A minibinder for a Mesorhizobium 2'-5' RNA ligase

A surface that mixes nonpolar side chains, charges of both signs and an accessible strand asks a partner to reconcile close packing with the geometry of polar bonds. This site on the 2'-5' RNA ligase from Mesorhizobium poses that problem. All structures and binding effects described here come from computation, not measurement.

Target sequence: MQKRFDFMEENIPLRRHPDRVFFTVFLGGMAKALVEKIGNYIKSLYGISAQLRPLDHLHVSLQHVGDFPRLKSKYIWAACRAAEAVSGKPFTVSLDRAMSFTGRRPGKYPFVLCGDGNAATFELHQRLAVAMRKNGLKAGFEFTPHMTLFYAPISVPMCPIEPVSFEVDEFILIHSKLGQTKYETLGRWPLRG

Starting 63-residue minibinder: DKKLEKQLKAALKELEKIEKQYKGFGFDELFDPARKFIKRAQSAKLAQFIIDYVQEIIEEQLQ

Structure prediction before any mutation:
Amino acid sequence: MQKRFDFMEENIPLRRHPDRVFFTVFLGGMAKALVEKIGNYIKSLYGISAQLRPLDHLHVSLQHVGDFPRLKSKYIWAACRAAEAVSGKPFTVSLDRAMSFTGRRPGKYPFVLCGDGNAATFELHQRLAVAMRKNGLKAGFEFTPHMTLFYAPISVPMCPIEPVSFEVDEFILIHSKLGQTKYETLGRWPLRG
Amino acid sequence: DKKLEKQLKAALKELEKIEKQYKGFGFDELFDPARKFIKRAQSAKLAQFIIDYVQEIIEEQLQ
């Protein structure tokens, strides 16, 4: 998921493409308590009032499929074709620092967890990009694995954190509609090795 | 979960009807991928998109 597309959800007349589809992996349940603790600590330290995103929505986006005026079957078909062509082994996501990224909107900075050493996440992103392009979808190859916790008007400088680690054994195709708080799982593909 | 399983079985039956209806028209390559995608679907919405795609391809080729 591209972070700047999340920033456009608030103004539907300026976004003519409210139906977002993307591939992602989700935060492992055992790591949710630690992530919540980190988010609340940073909010307290910097006086940030923003709400943490729901814990079951926390994710590391792999690839943005598109923002559409209406979902079309051809893009869903192509996404499924791409996903079926990708295989791999389960791997660990490791996030060992926190910081604000640059956002599209001034004053709405995404606060993220990120880190070095996420080679397997990067490899899955790259394989998915190749498979998507083979099936007629646009795909980017620039990628910084990250997990957005909230958006805030304050830009928080990078700081090390207690490492957040979780296992990933599947990747997921999500449909999200702007102005709604719900992610709809369209499909799920295992990483079995 | 039981509701999704019923919806996916219904979608597979619908796909089978389409396959039988158009047997011999040159669309055979659509149906194995379509079945696989529906079997992995995590929503009835995705299953319906797969069926819609198959129908759209057939309609375009037969116009």
């Amino acid at each position: 998921m591209q972070k700047r597309f999340d920033f456009m959800e608030e103004n539907i007349p300026l976004r003519r493409h409210p139906d977002r589809v993307f591939f992602t992996v989700f935060l492992g349940g055992m790591a949710k308590a630690l992530v919540e603790k980190i988010g609340n600590y940073i909010k307290s330290l910097y006086g940030i009032s923003a709400q943490l995103r729901p814990l079951d929505h926390l994710h590391v986006s792999l690839q943005h499929v598109g923002d559409f005026p209406r979902l079309k079957s051809k893009y869903i078909w192509a996404a499924c074709r791409a996903a079926e062509a990708v295989s791999g082994k389960p791997f660990t996501v490791s996030l060992d620092r926190a910081m604000s990224f640059t956002g599209r909107r001034p004053g709405k900075y995404p606060f993220v967890l990120c880190g070095d050493g996420n080679a397997a996440t990067f490899e899955l992103h790259q394989r998915l990009a190749v498979a998507m392009r083979k099936n007629g979808l646009k795909a980017g190859f620039e990628f910084t694995p990250h997990m957005t916790l909230f958006y805030a008007p304050i830009s928080v400088p990078m700081c090390p954190i207690e490492p957040v680690s979780f296992e990933v054994d599947e990747f997921i195709l999500i449909h999200s509609k702007l102005g709604q708080t719900k992610y709809e799982t369209l499909g799920r593909w295992p990483l079995r090795g | 979960d039981k509701k999704l399983e019923k919806q996916l079985k219904a979608a597979l039956k619908e796909l089978e009807k389409i396959e039988k209806q158009y047997k011999g028209f040159g669309f055979d390559e659509l149906f194995d991928p379509a079945r696989k995608f529906i079997k992995r679907a995590q929503s009835a919405k995705l299953a319906q998109f797969i069926i819609d795609y198959v129908q759209e391809i057939i309609e375009e080729q037969l116009q």

The binder's second helix sets Pro33, Ala34 and Phe37 against Trp77 on a target helix, and its third adds Ile50, Tyr53 and Val54. The connecting loop meets a target strand around Leu186, while binder Lys45 hydrogen-bonds to target His175 and pairs with Glu184. Throughout, residues numbered above 63 belong to the target, and the rest to the binder. Each step is compared with the working design, the best so far.

The first step is p.Ala41Leu/p.Phe49Ile. Ala41, in the loop, grazes target Leu186, and Phe49, in the third helix, covers Leu71, Lys72, Ser73 and Ile76. The pair is predicted to be strongly deleterious. No reliable complex emerges, and either change could be responsible.

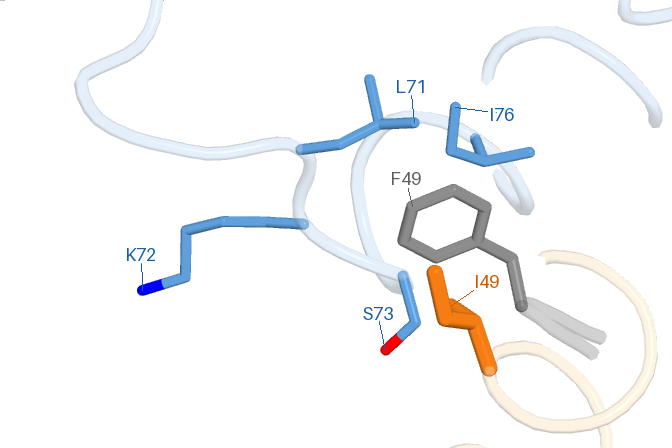
Binder p.Phe49Ile, with the old side chain gray and the new one orange, beside target Leu71, Lys72, Ser73 and Ile76 in blue. Each close-up shows one of several predicted models, with close polar atoms joined by dashes; the discussion ignores those that don't recur across predictions.

In the second helix, p.Arg40Phe replaces an arginine that forms a salt bridge with target Glu84. This is predicted to be deleterious. The ring lies against Trp189 and Pro190 instead, and binder Leu46 loses contact with Ile76. The new packing apparently does not repay these losses.

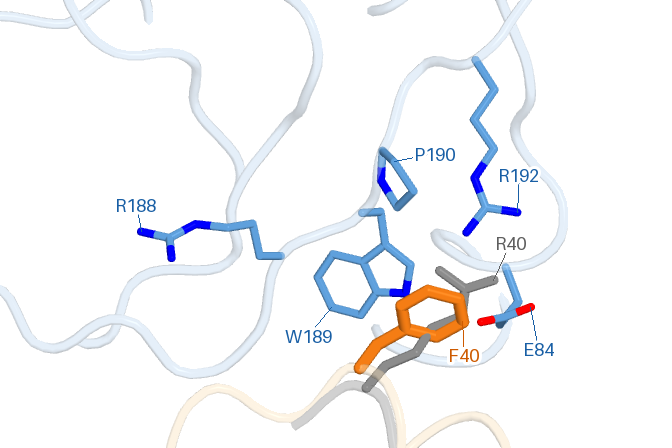
Binder p.Arg40Phe near target Glu84, Trp189 and Pro190.

With p.Ala34Tyr/p.Ala41Trp, rings replace one alanine resting on target Trp77 and another brushing Leu186. The prediction is strongly deleterious, with no dependable binding arrangement. Crowding at either position is plausible.

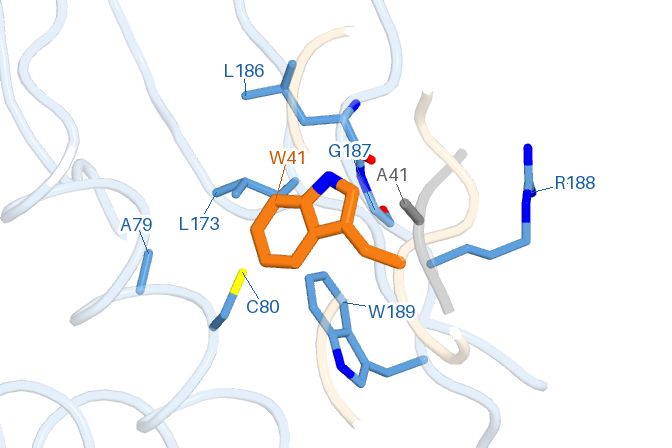
Binder p.Ala41Trp, overlaid on the earlier pose, near target Cys80, Leu186 and Gly187.

Still on the starting sequence, p.Glu56Arg reverses the charge of a third-helix residue hydrogen-bonded to target Ser73. It is predicted to be beneficial and is kept. Arg56 only skims Ser73, but binder Arg40 gains a backbone hydrogen bond with Arg188, and Lys45 meets Leu186, so the benefit may be indirect.

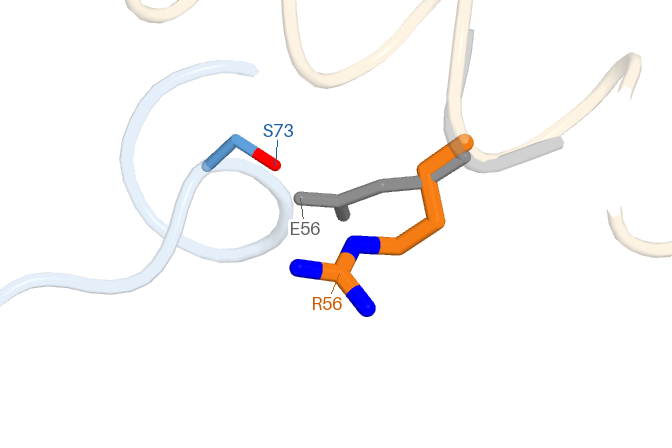
Binder p.Glu56Arg beside target Ser73.

In the same helix, p.Ala44Lys/p.Phe49Leu alters an alanine without lasting target contact and the ring spanning Leu71, Lys72, Ser73 and Ile76. Predicted to be beneficial, the pair enters the working design. Leu49 retains these partners except Lys72, Lys44 stays free, and binder Lys45 gains Leu71. An aromatic ring thus seems unnecessary here, although neither change can be credited alone.

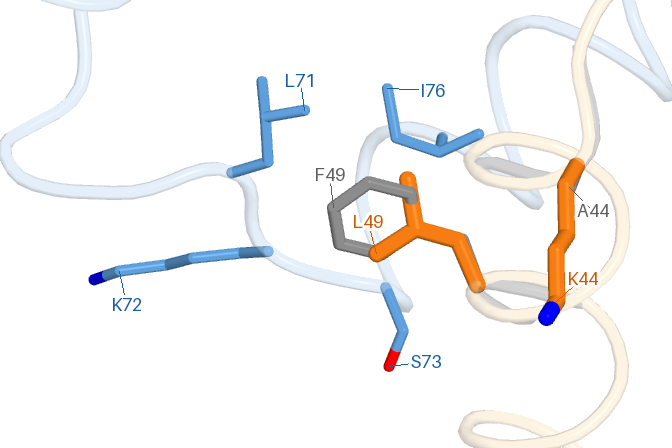
Binder p.Ala44Lys/p.Phe49Leu with target Leu71, Lys72, Ser73 and Ile76.

Next, p.Ala41Lys lengthens the loop alanine, now lightly touching target Leu186 and Gly187. The change is predicted to be strongly deleterious, and the binder cannot be placed reliably. Together with the leucine and tryptophan variants, this suggests little room beside the strand.

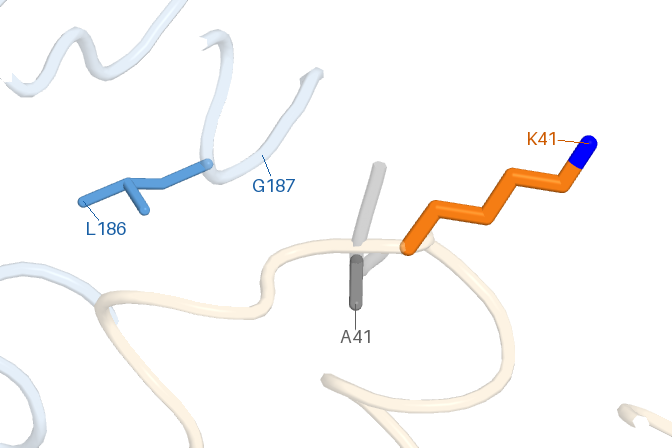
Binder p.Ala41Lys, overlaid on the earlier pose, beside target Leu186 and Gly187.

The step p.Lys36Trp/p.Gln42Met/p.Leu49Ile spans the interface. Lys36 contacts target Glu84; Gln42 lies along Thr185, Gly187 and Arg188, its backbone bonded to that of Leu186; Leu49 meets Leu71, Ser73 and Ile76. The predicted effect is strongly deleterious, leaving no trustworthy complex. Both Ile49 variants fare badly, so branching near the backbone may fit poorly, but neither isolates it.

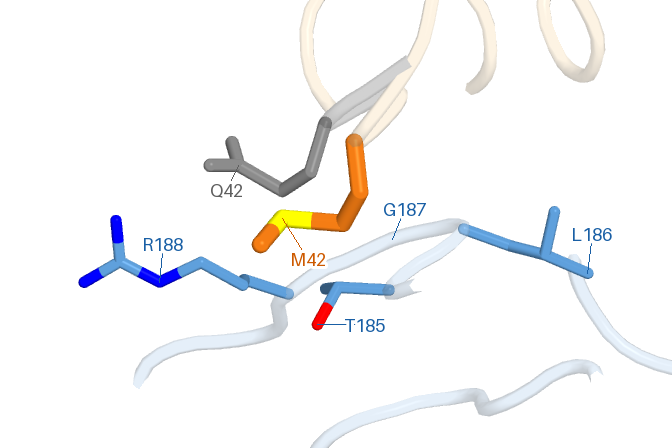
Binder p.Gln42Met, overlaid on the earlier pose, along target Thr185 to Arg188.

In p.Gln42Glu/p.Ile50Val/p.Arg56Glu, that same glutamine changes along with an isoleucine on target Trp77 and the arginine skimming Ser73. This combination is predicted to be beneficial and is carried forward. Glu42 preserves the strand contacts and adds a salt bridge with Arg188, Val50 stays on Trp77, and the restored Glu56 again bonds to Ser73. The added charge pair is a likely contributor, though its share is unknown.

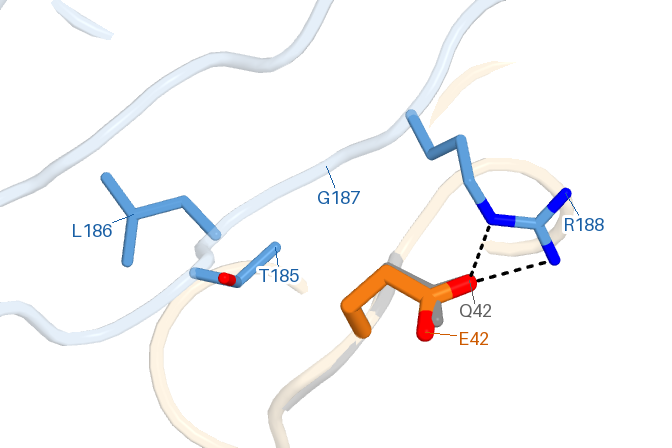
Binder p.Gln42Glu along target Thr185 to Arg188.

The change p.Leu30Asp puts a carboxylate where a second-helix leucine just reaches target Trp77. It is predicted to be strongly deleterious. Asp30 touches the ring just as lightly. Binder Lys36 gains a salt bridge with Glu84 and Glu42 packs against Leu186, but Arg40 loses Pro190 and its backbone bond to Arg188, and Lys45 leaves Leu186. A charge here may unsettle the binder's own packing and shift its seating.

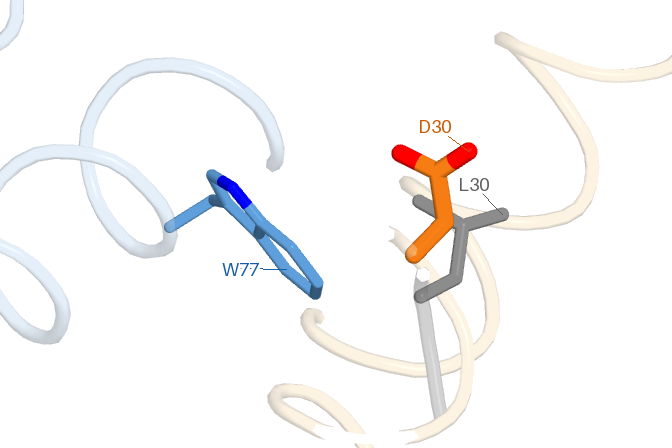
Binder p.Leu30Asp beside target Trp77.

The step p.Phe25Met/p.Gln48Arg/p.Ile57Glu alters one loop and two third-helix residues, none in sustained contact with the target. The prediction is beneficial, and all three join the working design. The new residues also lack steady target contacts, so the interface does not explain the gain.

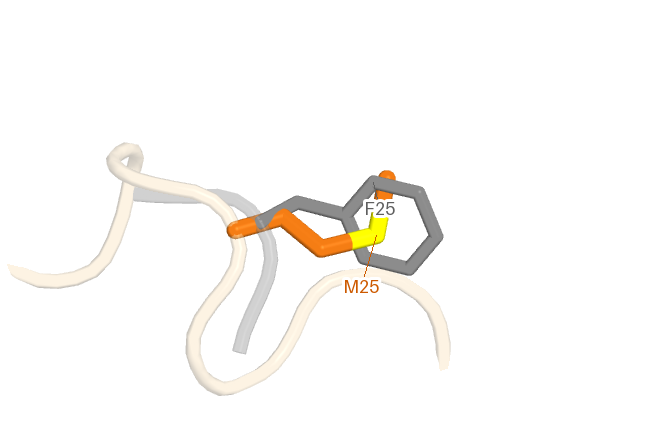
Binder p.Phe25Met, with no target residue close enough to draw.

With p.Glu42Phe, a ring replaces the glutamate bonded to target Leu186 and Arg188. This is predicted to be strongly deleterious. Phe42 still touches Thr185 and Arg188, but the salt bridge, backbone bond and Gly187 contact vanish, as does binder Arg40's packing against Glu84. Nonpolar bulk seems a poor substitute for polar pairing along this strand.

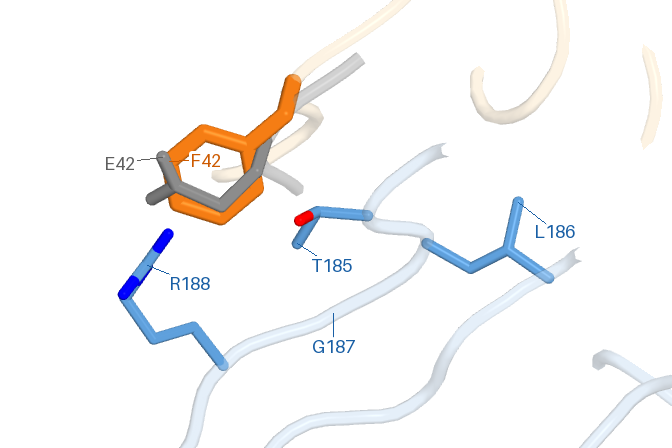
Binder p.Glu42Phe along target Thr185 to Arg188.

In the third helix, p.Leu46Gln changes a leucine nestled against target Cys80 and Leu186. A strongly deleterious effect is predicted, without a credible complex. The amide probably sheds water in this nonpolar spot without finding hydrogen bonds in return.

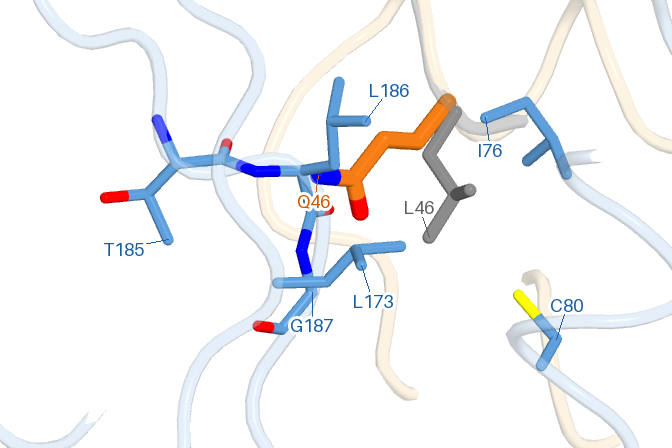
Binder p.Leu46Gln, overlaid on the earlier pose, near target Ile76, Cys80 and Leu186.

The pair p.Glu42Lys/p.Tyr53Asn reverses the charge facing target Arg188 and removes a ring lying on Ser73, Lys74 and Trp77. It is predicted to be strongly deleterious. The binder's placement becomes uncertain, perhaps through repulsion, lost packing or both.

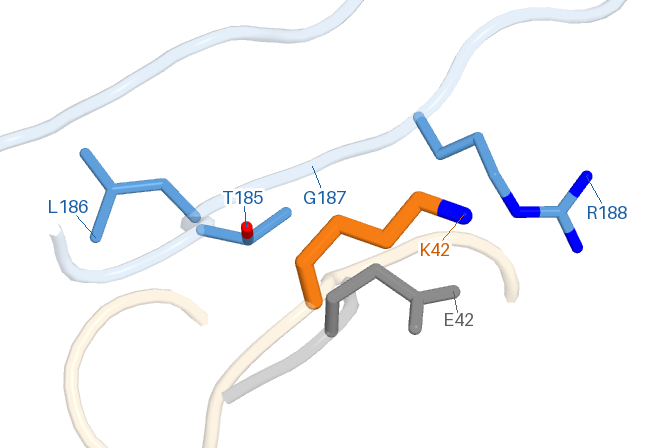
Binder p.Glu42Lys, overlaid on the earlier pose, along target Thr185 to Arg188.

Positive charges arrive with p.Phe37Arg/p.Glu42Lys/p.Leu49Lys. Phe37 sits on target Trp77, Cys80, Arg81 and Glu84, Glu42 pairs with Arg188, and Leu49 covers Leu71, Ser73 and Ile76. The set is predicted to be strongly deleterious and yields no convincing complex. Charge burial and repulsion could both contribute.

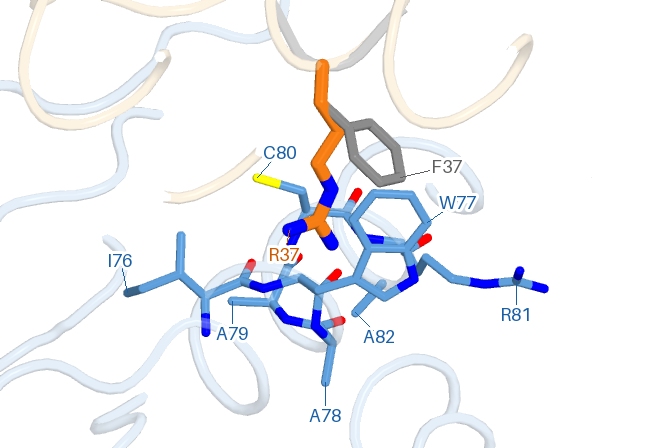
Binder p.Phe37Arg, overlaid on the earlier pose, near target Trp77, Cys80 and Arg81.

The step p.Gln7Glu/p.Phe37Arg/p.Tyr53Gln changes a first-helix residue outside the interface and both rings touching target Trp77. The predicted outcome is strongly deleterious, with no well-defined binding mode. Lost aromatic packing is a reasonable, though unisolated, explanation.

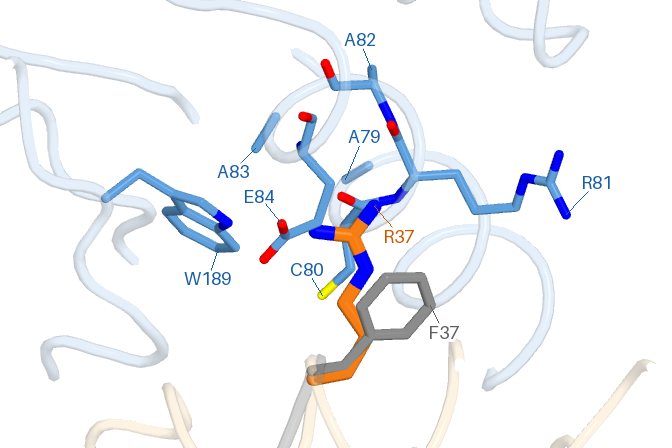
Binder p.Phe37Arg, overlaid on the earlier pose, near target Cys80, Arg81 and Glu84.

In p.Leu30Asn/p.Phe37Tyr/p.Glu56His, the old residues respectively graze target Trp77, cover the helix from Trp77 to Glu84, and bond to Ser73. Together the changes are predicted to be strongly deleterious. Asn30 now rests on Trp77, Tyr37 keeps the same partners, and His56 loses Ser73. The missing bond or added polarity near Trp77 may be the cost.

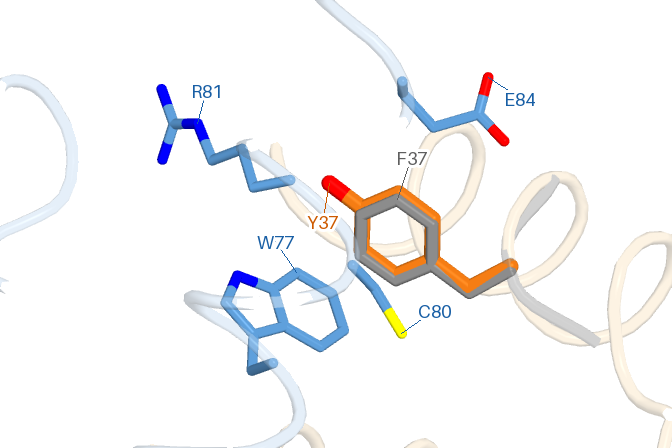
Binder p.Phe37Tyr against target Trp77, Cys80, Arg81 and Glu84.

The step p.Arg40Trp/p.Ser43Asp/p.Tyr53Phe involves both contacting helices and their loop. Arg40 pairs with target Glu84, bonds to the Arg188 backbone and touches Trp189 and Pro190, near the like-charged Arg192. Ser43 meets Glu184, and Tyr53 covers Ser73, Lys74 and Trp77. The combination is predicted to be strongly deleterious, and no reliable arrangement remains. Losing the salt bridge or placing aspartate beside Glu184 could explain it, as could the missing tyrosine hydroxyl.

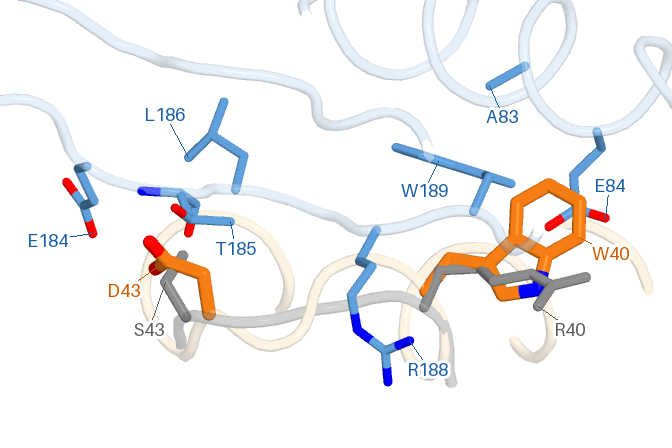
Binder p.Arg40Trp/p.Ser43Asp, overlaid on the earlier pose, near target Glu84, Glu184 and Trp189.

The best design overall carries p.Phe25Met/p.Gln42Glu/p.Ala44Lys/p.Gln48Arg/p.Phe49Leu/p.Ile50Val/p.Ile57Glu. It is predicted to be far better than the start, with a confidently modelled interface.

Final sequence: DKKLEKQLKAALKELEKIEKQYKGMGFDELFDPARKFIKRAESKKLARLVIDYVQEEIEEQLQ

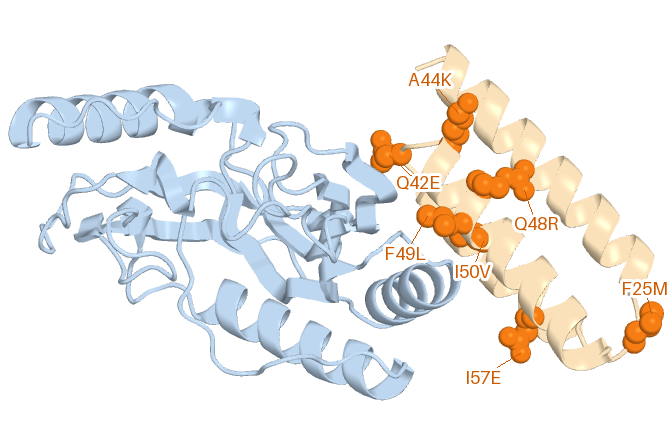
The final complex, with the target pale blue, the binder pale orange and side chains that differ from the start as orange spheres.

The predictions favor a binder that surrounds target Trp77 with Pro33, Ala34, Val50, Val54 and the rings of Phe37 and Tyr53. They favor leucine at 46, against Cys80 and Leu186, and at 49, against Leu71 and Ile76. Around this nonpolar center they prefer complementary charges, with binder Arg40 facing Glu84, Glu42 facing Arg188 and Lys45 facing Glu184, supported by backbone bonds from positions 40 and 42 to the target strand. They argue against enlarging Ala41, placing phenylalanine at 40 or 42, and making Leu30 or Leu46 polar. Positive charge at 37 or 42, isoleucine at 49 and loss of the ring at 53 also look unfavorable, though that evidence comes only from combined changes.